# Changing a minibinder against a Proteus fimbrial protein

The target is a fimbrial protein from Proteus: MSKVLLLIIFFSYFVSANSSLDVNFRGILTSTTCQLSSDSLEQEIAINNLRWQYLNEYGRSPIKYFFLNIEKCSDTDLAKTISITWKSNSVIVIDGNNYIATDGNTNILLGITNSDDKLIELNKPMQFSQVEKVGEMQKIKFGVFASKPNERNINIGDFISVVTFTVEYE

The starting minibinder is: SRIFFPLILGFGPEDMDDVDRAEARARRIGERIIELAPDDVEVTPTVSRKKDENGKERAVLDVEFEPRPQ

In silico complex, binder last:
Amino acid sequence: MSKVLLLIIFFSYFVSANSSLDVNFRGILTSTTCQLSSDSLEQEIAINNLRWQYLNEYGRSPIKYFFLNIEKCSDTDLAKTISITWKSNSVIVIDGNNYIATDGNTNILLGITNSDDKLIELNKPMQFSQVEKVGEMQKIKFGVFASKPNERNINIGDFISVVTFTVEYE
Amino acid sequence: SRIFFPLILGFGPEDMDDVDRAEARARRIGERIIELAPDDVEVTPTVSRKKDENGKERAVLDVEFEPRPQ
């Protein structure tokens, strides 16, 4: 006589993304030729698991990468230059480098990087590449990091900033 | 002939379980988007509240973008 022990493992733990804020965008995307893919339409890039000890020791967080995906370009778009302008009303320049101030009490500055991990200039058009393929997806890599300002303590807490980007084709 | 897209960079929804703070943040985000929008785009942000499936209140920011004739 054998008894089969039925072991029911019940996970009662729920990891919730504890955002009390939903953001929805509706309306125009004004490109008549190329489009951003739906994966590029995420409204929020979270710098999660910020390591305060690492930030204090190295002065900045590791880079979190993200991509803008350009697709559905037509024959008439081939060889057009893709120009991207990142804008912020909260730019702080330190030693010729652009940083973005944050809302909150942390004193953290944000930096945006290109595909070579170099800080970009905000509020200025940057040429990235030309349209290379009809109808296919073309990825443009960026990064974001948090940084400690020189000679100032950071405070643990929440921080945000809003930026915009504009993609133009010529 | 261009694409405009706002992006929110930030840390830590864990500190955002206070719906009053989330609503205030939503209003600031809306203001920033208006400030940064191109002249040919009309931006209409609306802030509201809803309850999730557990009855917990959440702030909602709806942003509508419309072409503005010049």
């Amino acid at each position: 006589m054998s008894k089969v022990l039925l072991l029911i493992i019940f996970f009662s733990y729920f990891v919730s993304a504890n955002s009390s804020l939903d953001v929805n965008f509706r309306g125009i995307l004004t490109s008549t030729t190329c489009q951003l893919s739906s994966d590029s339409l995420e409204q929020e890039i979270a710098i999660n698991n910020l390591r305060w000890q690492y930030l204090n020791e190295y002065g900045r967080s590791p880079i979190k990468y993200f991509f803008l995906n350009i697709e559905k370009c037509s024959d008439t778009d081939l060889a057009k230059t893709i120009s991207i302008t990142w804008k912020s009303n909260s730019v702080i320049v330190i030693d010729g480098n652009n940083y973005i101030a944050t809302d909150g009490n942390t004193n953290i500055l944000l930096g945006i990087t290109n595909s070579d991990d170099k800080l970009i200039e905000l509020n200025k058009p940057m040429q990235f590449s030309q349209v290379e393929k009809v109808g296919e997806m073309q990825k443009i890599k960026f990064g974001v990091f948090a940084s400690k300002p020189n000679e100032r303590n950071i405070n643990i807490g929440d921080f945000i900033s809003v930026v915009t980007f504009t993609v133009e084709y010529e | 002939s261009r694409i405009f897209f706002p992006l929110i960079l930030g840390f830590g929804p864990e500190d955002m379980d206070d719906v009053d703070r989330a609503e205030a943040r939503a209003r600031r985000i809306g203001e920033r988007i208006i400030e940064l929008a191109p002249d040919d785009v009309e931006v209409t942000p609306t802030v509201s509240r809803k309850k999730d499936e557990n009855g917990k209140e959440r702030a909602v920011l709806d942003v509508e973008f419309e072409p503005r004739p010049q």

All structures and binding outcomes here are computed predictions, not measurements.

## L9S and E57H

Problem: L9, in the binder's first strand, rests against target I45, L110, I112 and V163, while E57, in its third strand, only grazes target S20. After L9S and E57H, is the binder predicted to bind more or less avidly?

Solution: Far less avidly, it seems. No reliable complex emerges, so the starting design remains the current lead. Putting a small, polar serine in a hydrophobic pocket is the likelier cause, though the changes come together.

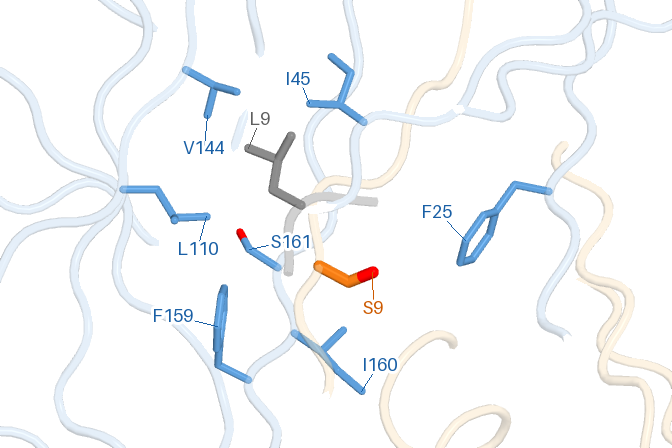
L9S near target I45, L110 and F159, with the old side chain in gray, the new one in orange and target residues in blue. Dashes in these pictures mark polar contacts in a single prediction; only those that persist from model to model count as bonds in the text.

## P13A

Problem: Binder loop residue P13 only brushes target N18. Does the P13A variant show enhanced predicted affinity over the current lead?

Solution: No, comparable. The alanine's backbone hydrogen-bonds to target D158, apparently to little effect, and the change is dropped.

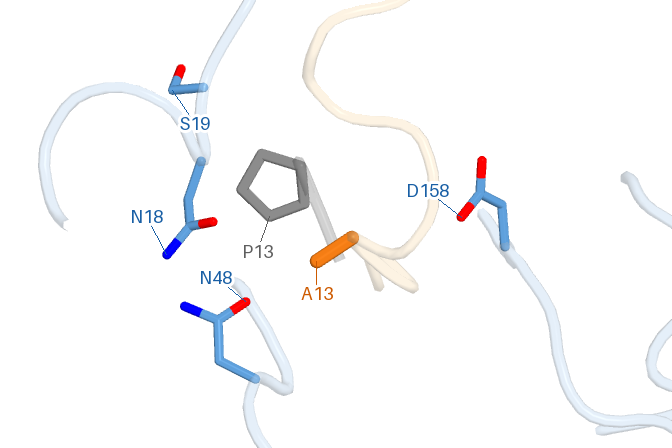
P13A with target N18, S19 and D158.

## F5Y and A59S

Problem: F5, in the binder's first strand, touches target F25, L41, E42, Q43 and F165. A59, in its third, pairs backbones with target S20 and D22. Can F5Y with A59S be regarded as beneficial for modelled engagement of the target?

Solution: No, it is inconsequential. Tyrosine loses target E42 and Q43 but keeps the hydrophobic partners, and serine keeps the pairing. Those preserved contacts probably matter most.

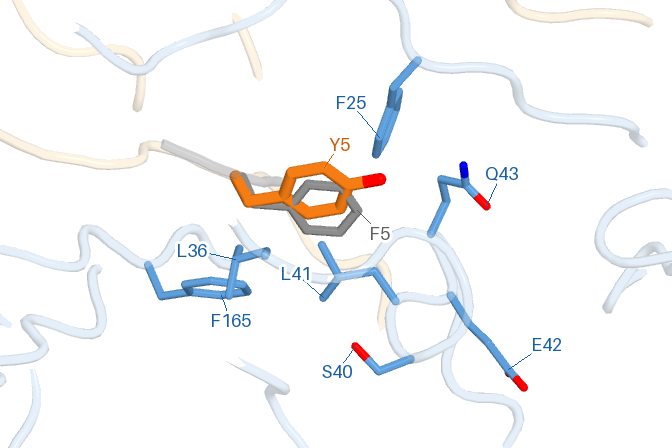
F5Y among target F25, L41 and F165.

## I8N

Problem: Binder I8, in the first strand, lies against target V23 and E44 and pairs backbones with target Q43 and I45. What happens to predicted binding in the I8N variant?

Solution: It likely goes down sharply, with no trustworthy placement on the target. Asparagine can form the same backbone bonds, so the site probably also depends on isoleucine's oily surface or its preference for strands.

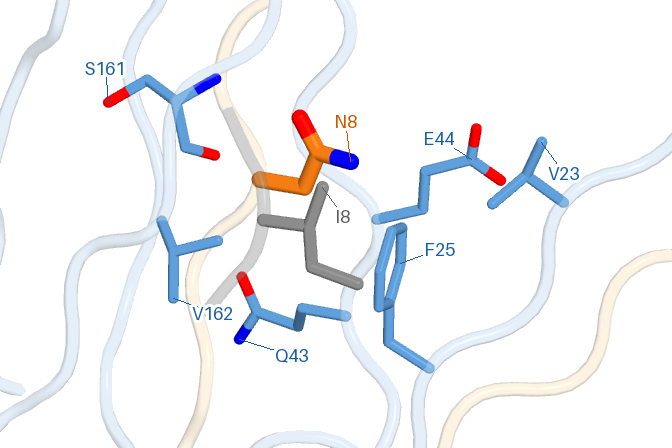
I8N with target V23, Q43 and E44.

## G10R and L36N

Problem: Binder G10, in the first strand, pairs backbones with target I45 and I47. Binder L36, on the helix, covers target K87 to N89 and V162 to T164. After G10R and L36N, is binding expected to be more or less avid?

Solution: Apparently neither. Arginine keeps the pairing and adds a salt bridge to target E44. Asparagine packs less widely but hydrogen-bonds to the backbone of target N89 and V162. Gains may offset losses, and neither change is kept.

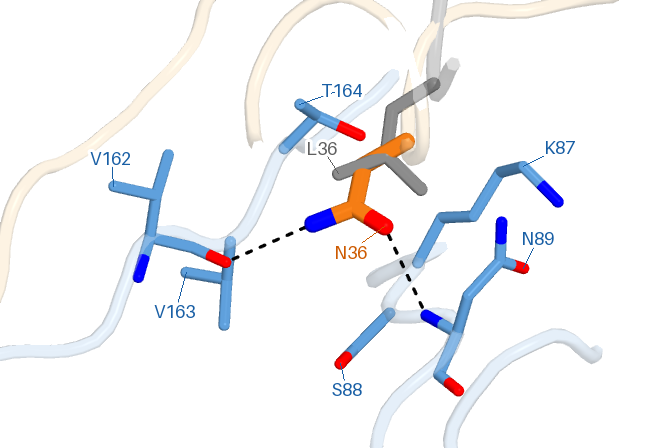
L36N beside target S88, N89, V162 and T164.

## I3E and L36N

Problem: Binder I3, early in the first strand, touches target S31, Q35 and L36 and pairs with target V167. The binder's own L36 sits against target residues including S88 and T164. Does the variant with I3E and L36N show enhanced computed affinity?

Solution: No, diminished. Glutamate loses the packing and pairing, merely skimming target F165 and T166. Asparagine makes the same contacts as in the previous variant, which points to I3E: a charge seems ill suited to this spot.

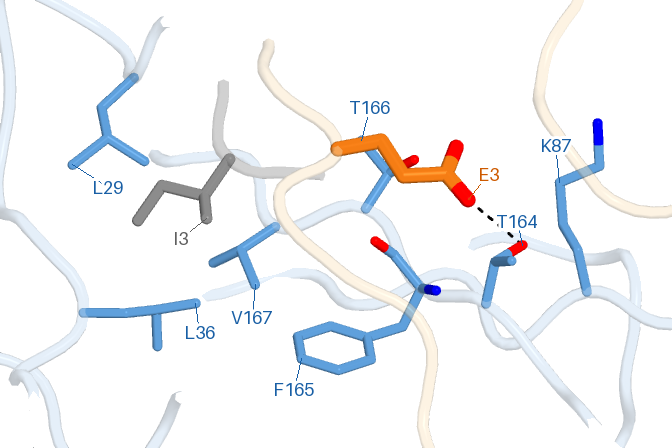
I3E with target L36, F165, T166 and V167.

## A22I and R58V

Problem: Binder A22, on the helix, and R58, in the third strand, both touch target S20. The arginine also hydrogen-bonds to target S19 and forms a salt bridge with target D22. Can A22I with R58V be considered beneficial for predicted engagement?

Solution: No, it is inconsequential. Isoleucine reaches target L21, while valine retains only S20. Either the polar contacts are dispensable or the added packing compensates.

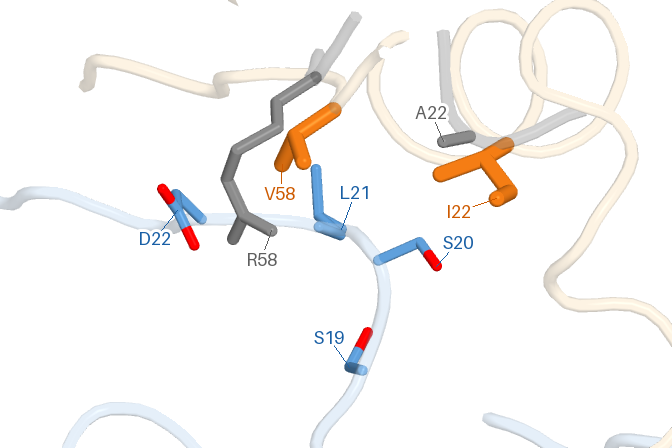
R58V and A22I along target S19, S20, L21 and D22.

## I29V

Problem: I29, on the binder's helix, leans on target I160 and V162. What happens to modelled binding in the I29V variant?

Solution: It likely stays put. The shorter valine loses target I160 but still meets V162, which may be enough hydrophobic contact here.

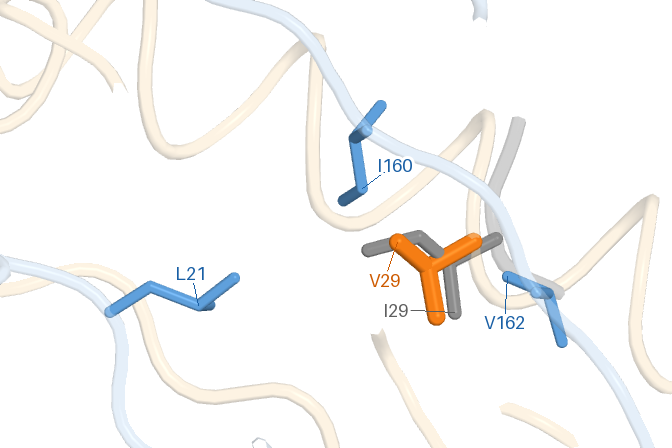
I29V with target L21, I160 and V162.

## P13I

Problem: The current lead is still the starting design, whose loop residue P13 hardly reaches target N18. After P13I, is the binder predicted to bind more or less avidly?

Solution: More avidly, it seems, and this variant becomes the current lead. Isoleucine settles against target E44. Elsewhere, binder S1 gains a hydrogen bond to target T32, and binder F65 meets target L29. Since alanine made no difference, the benefit probably comes from the larger side chain rather than simply from removing proline.

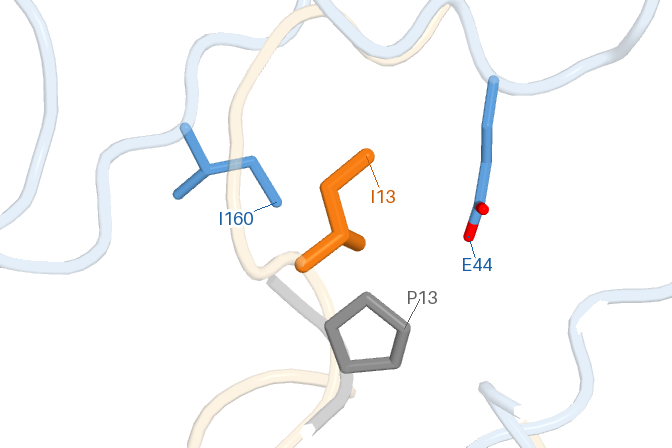
P13I near target E44 and I160, with the old binder laid onto the new pose.

## P6D

Problem: Binder P6, midway along the first strand, sits against target F25. Does the P6D variant show enhanced predicted affinity over the current lead?

Solution: No, greatly diminished. There is no dependable complex to inspect, but a plausible reason is the cost of burying a negative charge beside an aromatic ring.

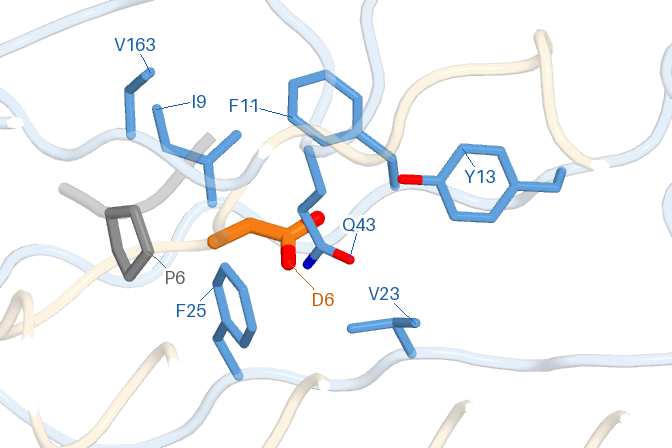
P6D near target V23, F25 and V163, with the variant laid onto the earlier design's pose.

## A59M

Problem: Binder A59 holds target S20 and D22 through the third strand's backbone. Can A59M be regarded as beneficial for computed engagement?

Solution: No, it is inconsequential. Methionine keeps the pairing and adds contact with target L21, while binder A22 loses target S20. As serine was also tolerated, this position seems to work mainly through its backbone.

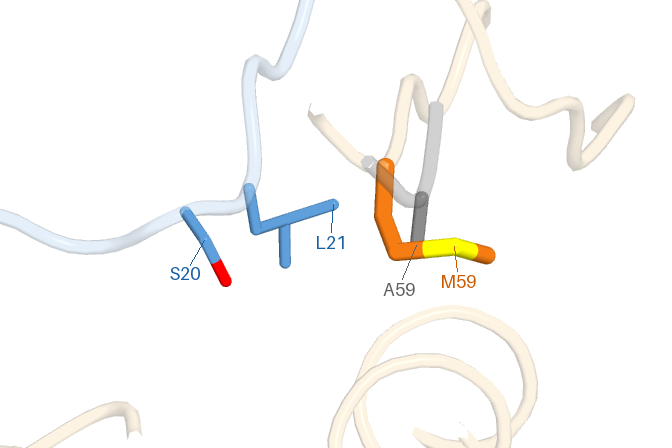
A59M beside target S20 and L21.

## L61N and F65W

Problem: In the binder's third strand, L61 touches target V23 and pairs with target D22 and N24. Binder F65 touches target F25 and L29 and pairs with target R26. What happens to predicted binding with L61N and F65W?

Solution: It likely goes up, and both changes join P13I in the current lead. Tryptophan spreads across target F25, R26 and G27 and adds a backbone bond to target I28. Asparagine keeps its pairing but loses V23. The broader ring and extended pairing are a tempting explanation, although neither change is tested alone.

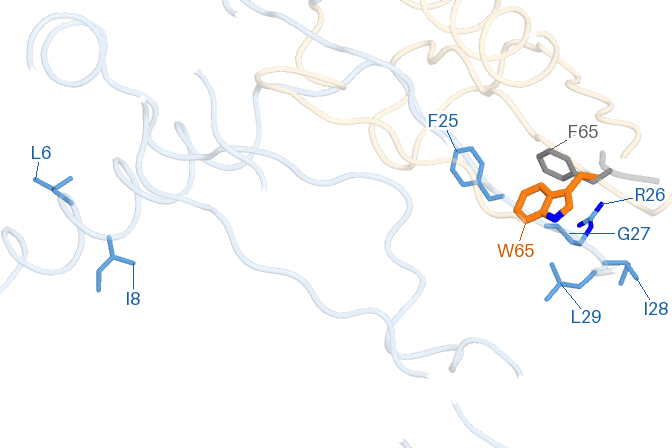
F65W with target F25, R26, G27 and I28.

## I8Y and R32N

Problem: Binder I8, in the first strand, now touches target V23, F25 and E44. Binder R32, on the helix, meets target V162 and forms a salt bridge with target D103. After I8Y and R32N, is binding expected to be more or less avid?

Solution: Much less avid, it seems. Tyrosine adds target Q43, I160 and V162, while asparagine trades the salt bridge for a hydrogen bond to target N89. Crowding by the ring, the lost charge pair or both could be responsible.

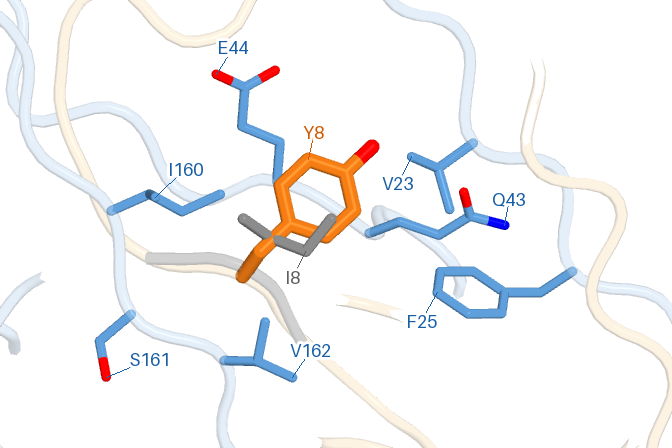
I8Y among target V23, F25, E44 and V162.

## E66A

Problem: Binder E66, late in the third strand, rests on target I28. Does the E66A variant show enhanced modelled affinity?

Solution: No, comparable. Alanine still touches target I28, suggesting that the acidic group contributes little.

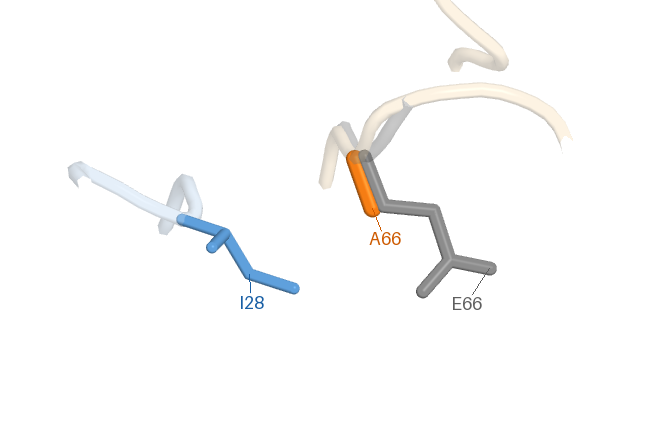
E66A beside target I28.

## F5M and L36Y

Problem: Binder F5, in the first strand, nestles among target F25, L41 and F165. Binder L36, on the helix, covers target K87 to N89 and V162 to T164. Can F5M with L36Y be considered beneficial for predicted engagement?

Solution: No, it is strongly detrimental. Methionine loses target F25, and tyrosine loses target K87 and V163 while hydrogen-bonding to S90. Earlier variants tolerated another ring at binder position 5 and a small polar residue at 36, so lost aromatic packing or excess bulk may be to blame.

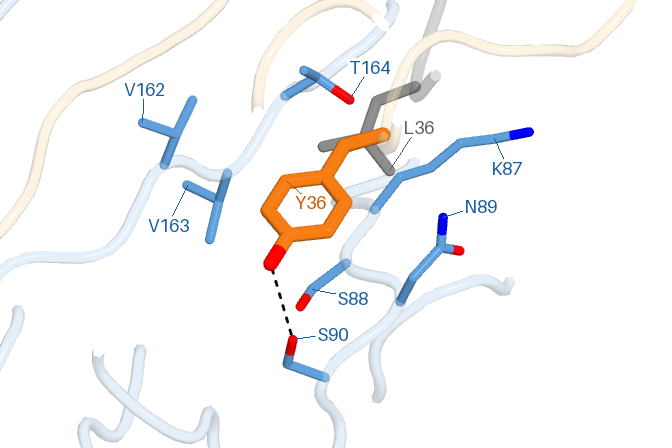
L36Y with target K87, N89, S90 and T164.

## E14H

Problem: Binder loop residue E14 touches target L21 and E44 and hydrogen-bonds to target S19 and V23, with its charge close to the target's acidic D22 and E44. What happens to computed binding in the E14H variant?

Solution: It likely stays put. Histidine removes the like-charge pairing and hydrogen-bonds to target E44 and the L21 backbone. Giving up the old bonds may cancel that gain.

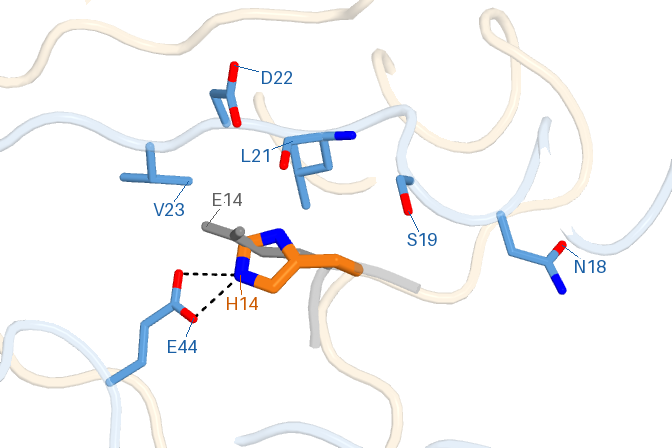
E14H near target L21, D22 and E44.

## I33V

Problem: I33, on the binder's helix, contacts target F25. After I33V, is the binder predicted to bind more or less avidly?

Solution: Apparently neither; binding looks unchanged. Valine leaves target F25 and only grazes V162, but binder I29 picks up the F25 contact, perhaps compensating.

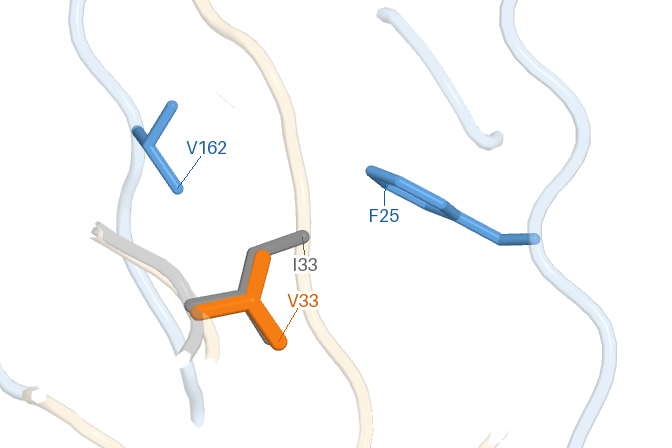
I33V with target F25 and V162.

## I3L and N61L

Problem: Binder I3, in the first strand, now touches target L29, Q35, L36, V167 and Y169. Binder N61, in the third, pairs with target D22 and N24. Does the variant with I3L and N61L show enhanced predicted affinity?

Solution: No, comparable. Binder L3 keeps all those partners except L29, and binder L61 keeps the pairing. Restoring this leucine at no evident cost hints that F65W drove the earlier gain, though I3L clouds the comparison.

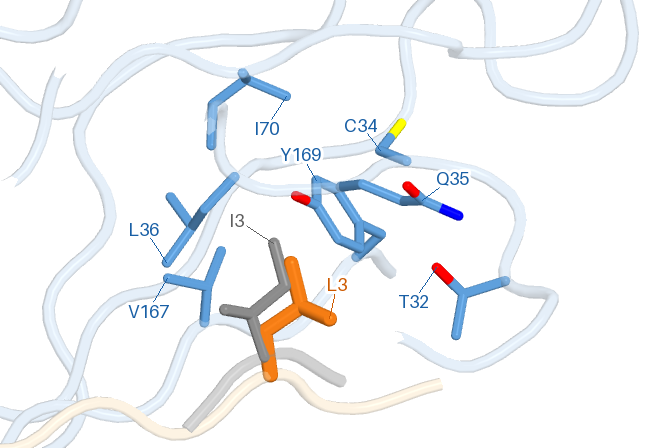
I3L among target Q35, L36, V167 and Y169.

## L9Y and E35Q

Problem: Binder L9, in the first strand, fills the pocket of target I45, L110, I112 and V163 and pairs with target S161. Binder E35, on the helix, hydrogen-bonds to target N89. Can L9Y with E35Q be regarded as beneficial for modelled engagement?

Solution: No, it is highly detrimental. Glutamine keeps its bond, but tyrosine exchanges target L110 and I112 for F66 and W86 and loses the S161 pairing. Binder I8 and G10 also lose backbone bonds, suggesting that the ring pries the strand out of place.

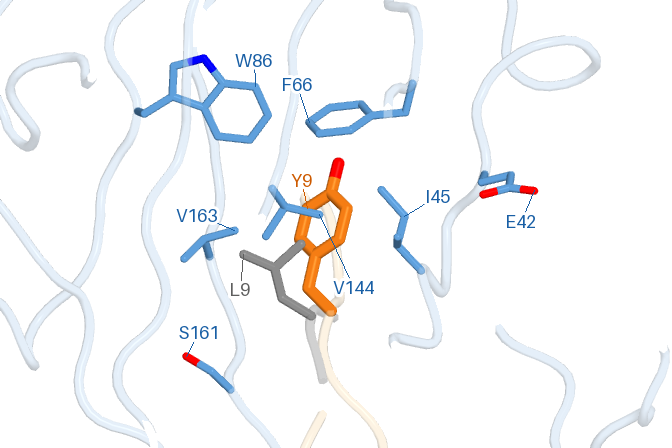
L9Y among target I45, F66, W86 and V163.

## The final design

The best design carries P13I, L61N and F65W and is predicted to bind far better than the start.

Its sequence is: SRIFFPLILGFGIEDMDDVDRAEARARRIGERIIELAPDDVEVTPTVSRKKDENGKERAVNDVEWEPRPQ

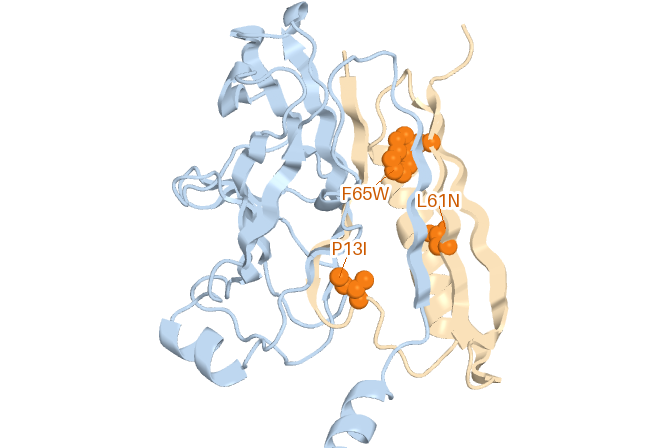
The whole final complex, with the target in pale blue, the binder in pale orange and the changed side chains as orange spheres.

## What this target wants from a binder

The predictions favor a first strand that pairs with the target on both edges, along Q43 to I47 and F159 to V167, and carries well-fitted hydrophobic side chains. On the binder, that means isoleucine or leucine at 3, an aromatic ring at 5, proline at 6, isoleucine at 8 and leucine at 9. Variants with charge at 3 or 6, or with a small polar residue or tyrosine at 8 or 9, all fare worse, though most carry a second change.

They also favor a third strand paired along target S20 to I28, probably helped by tryptophan at binder position 65, and a sizeable nonpolar residue at binder position 13. Side chains at binder positions 14, 59, 61 and 66 appear more forgiving. The helix tolerates trimming at 29 or 33, but removing the salt bridge at 32 or adding bulk at 36 calls for caution, since each appears in a pair with much weaker predicted binding.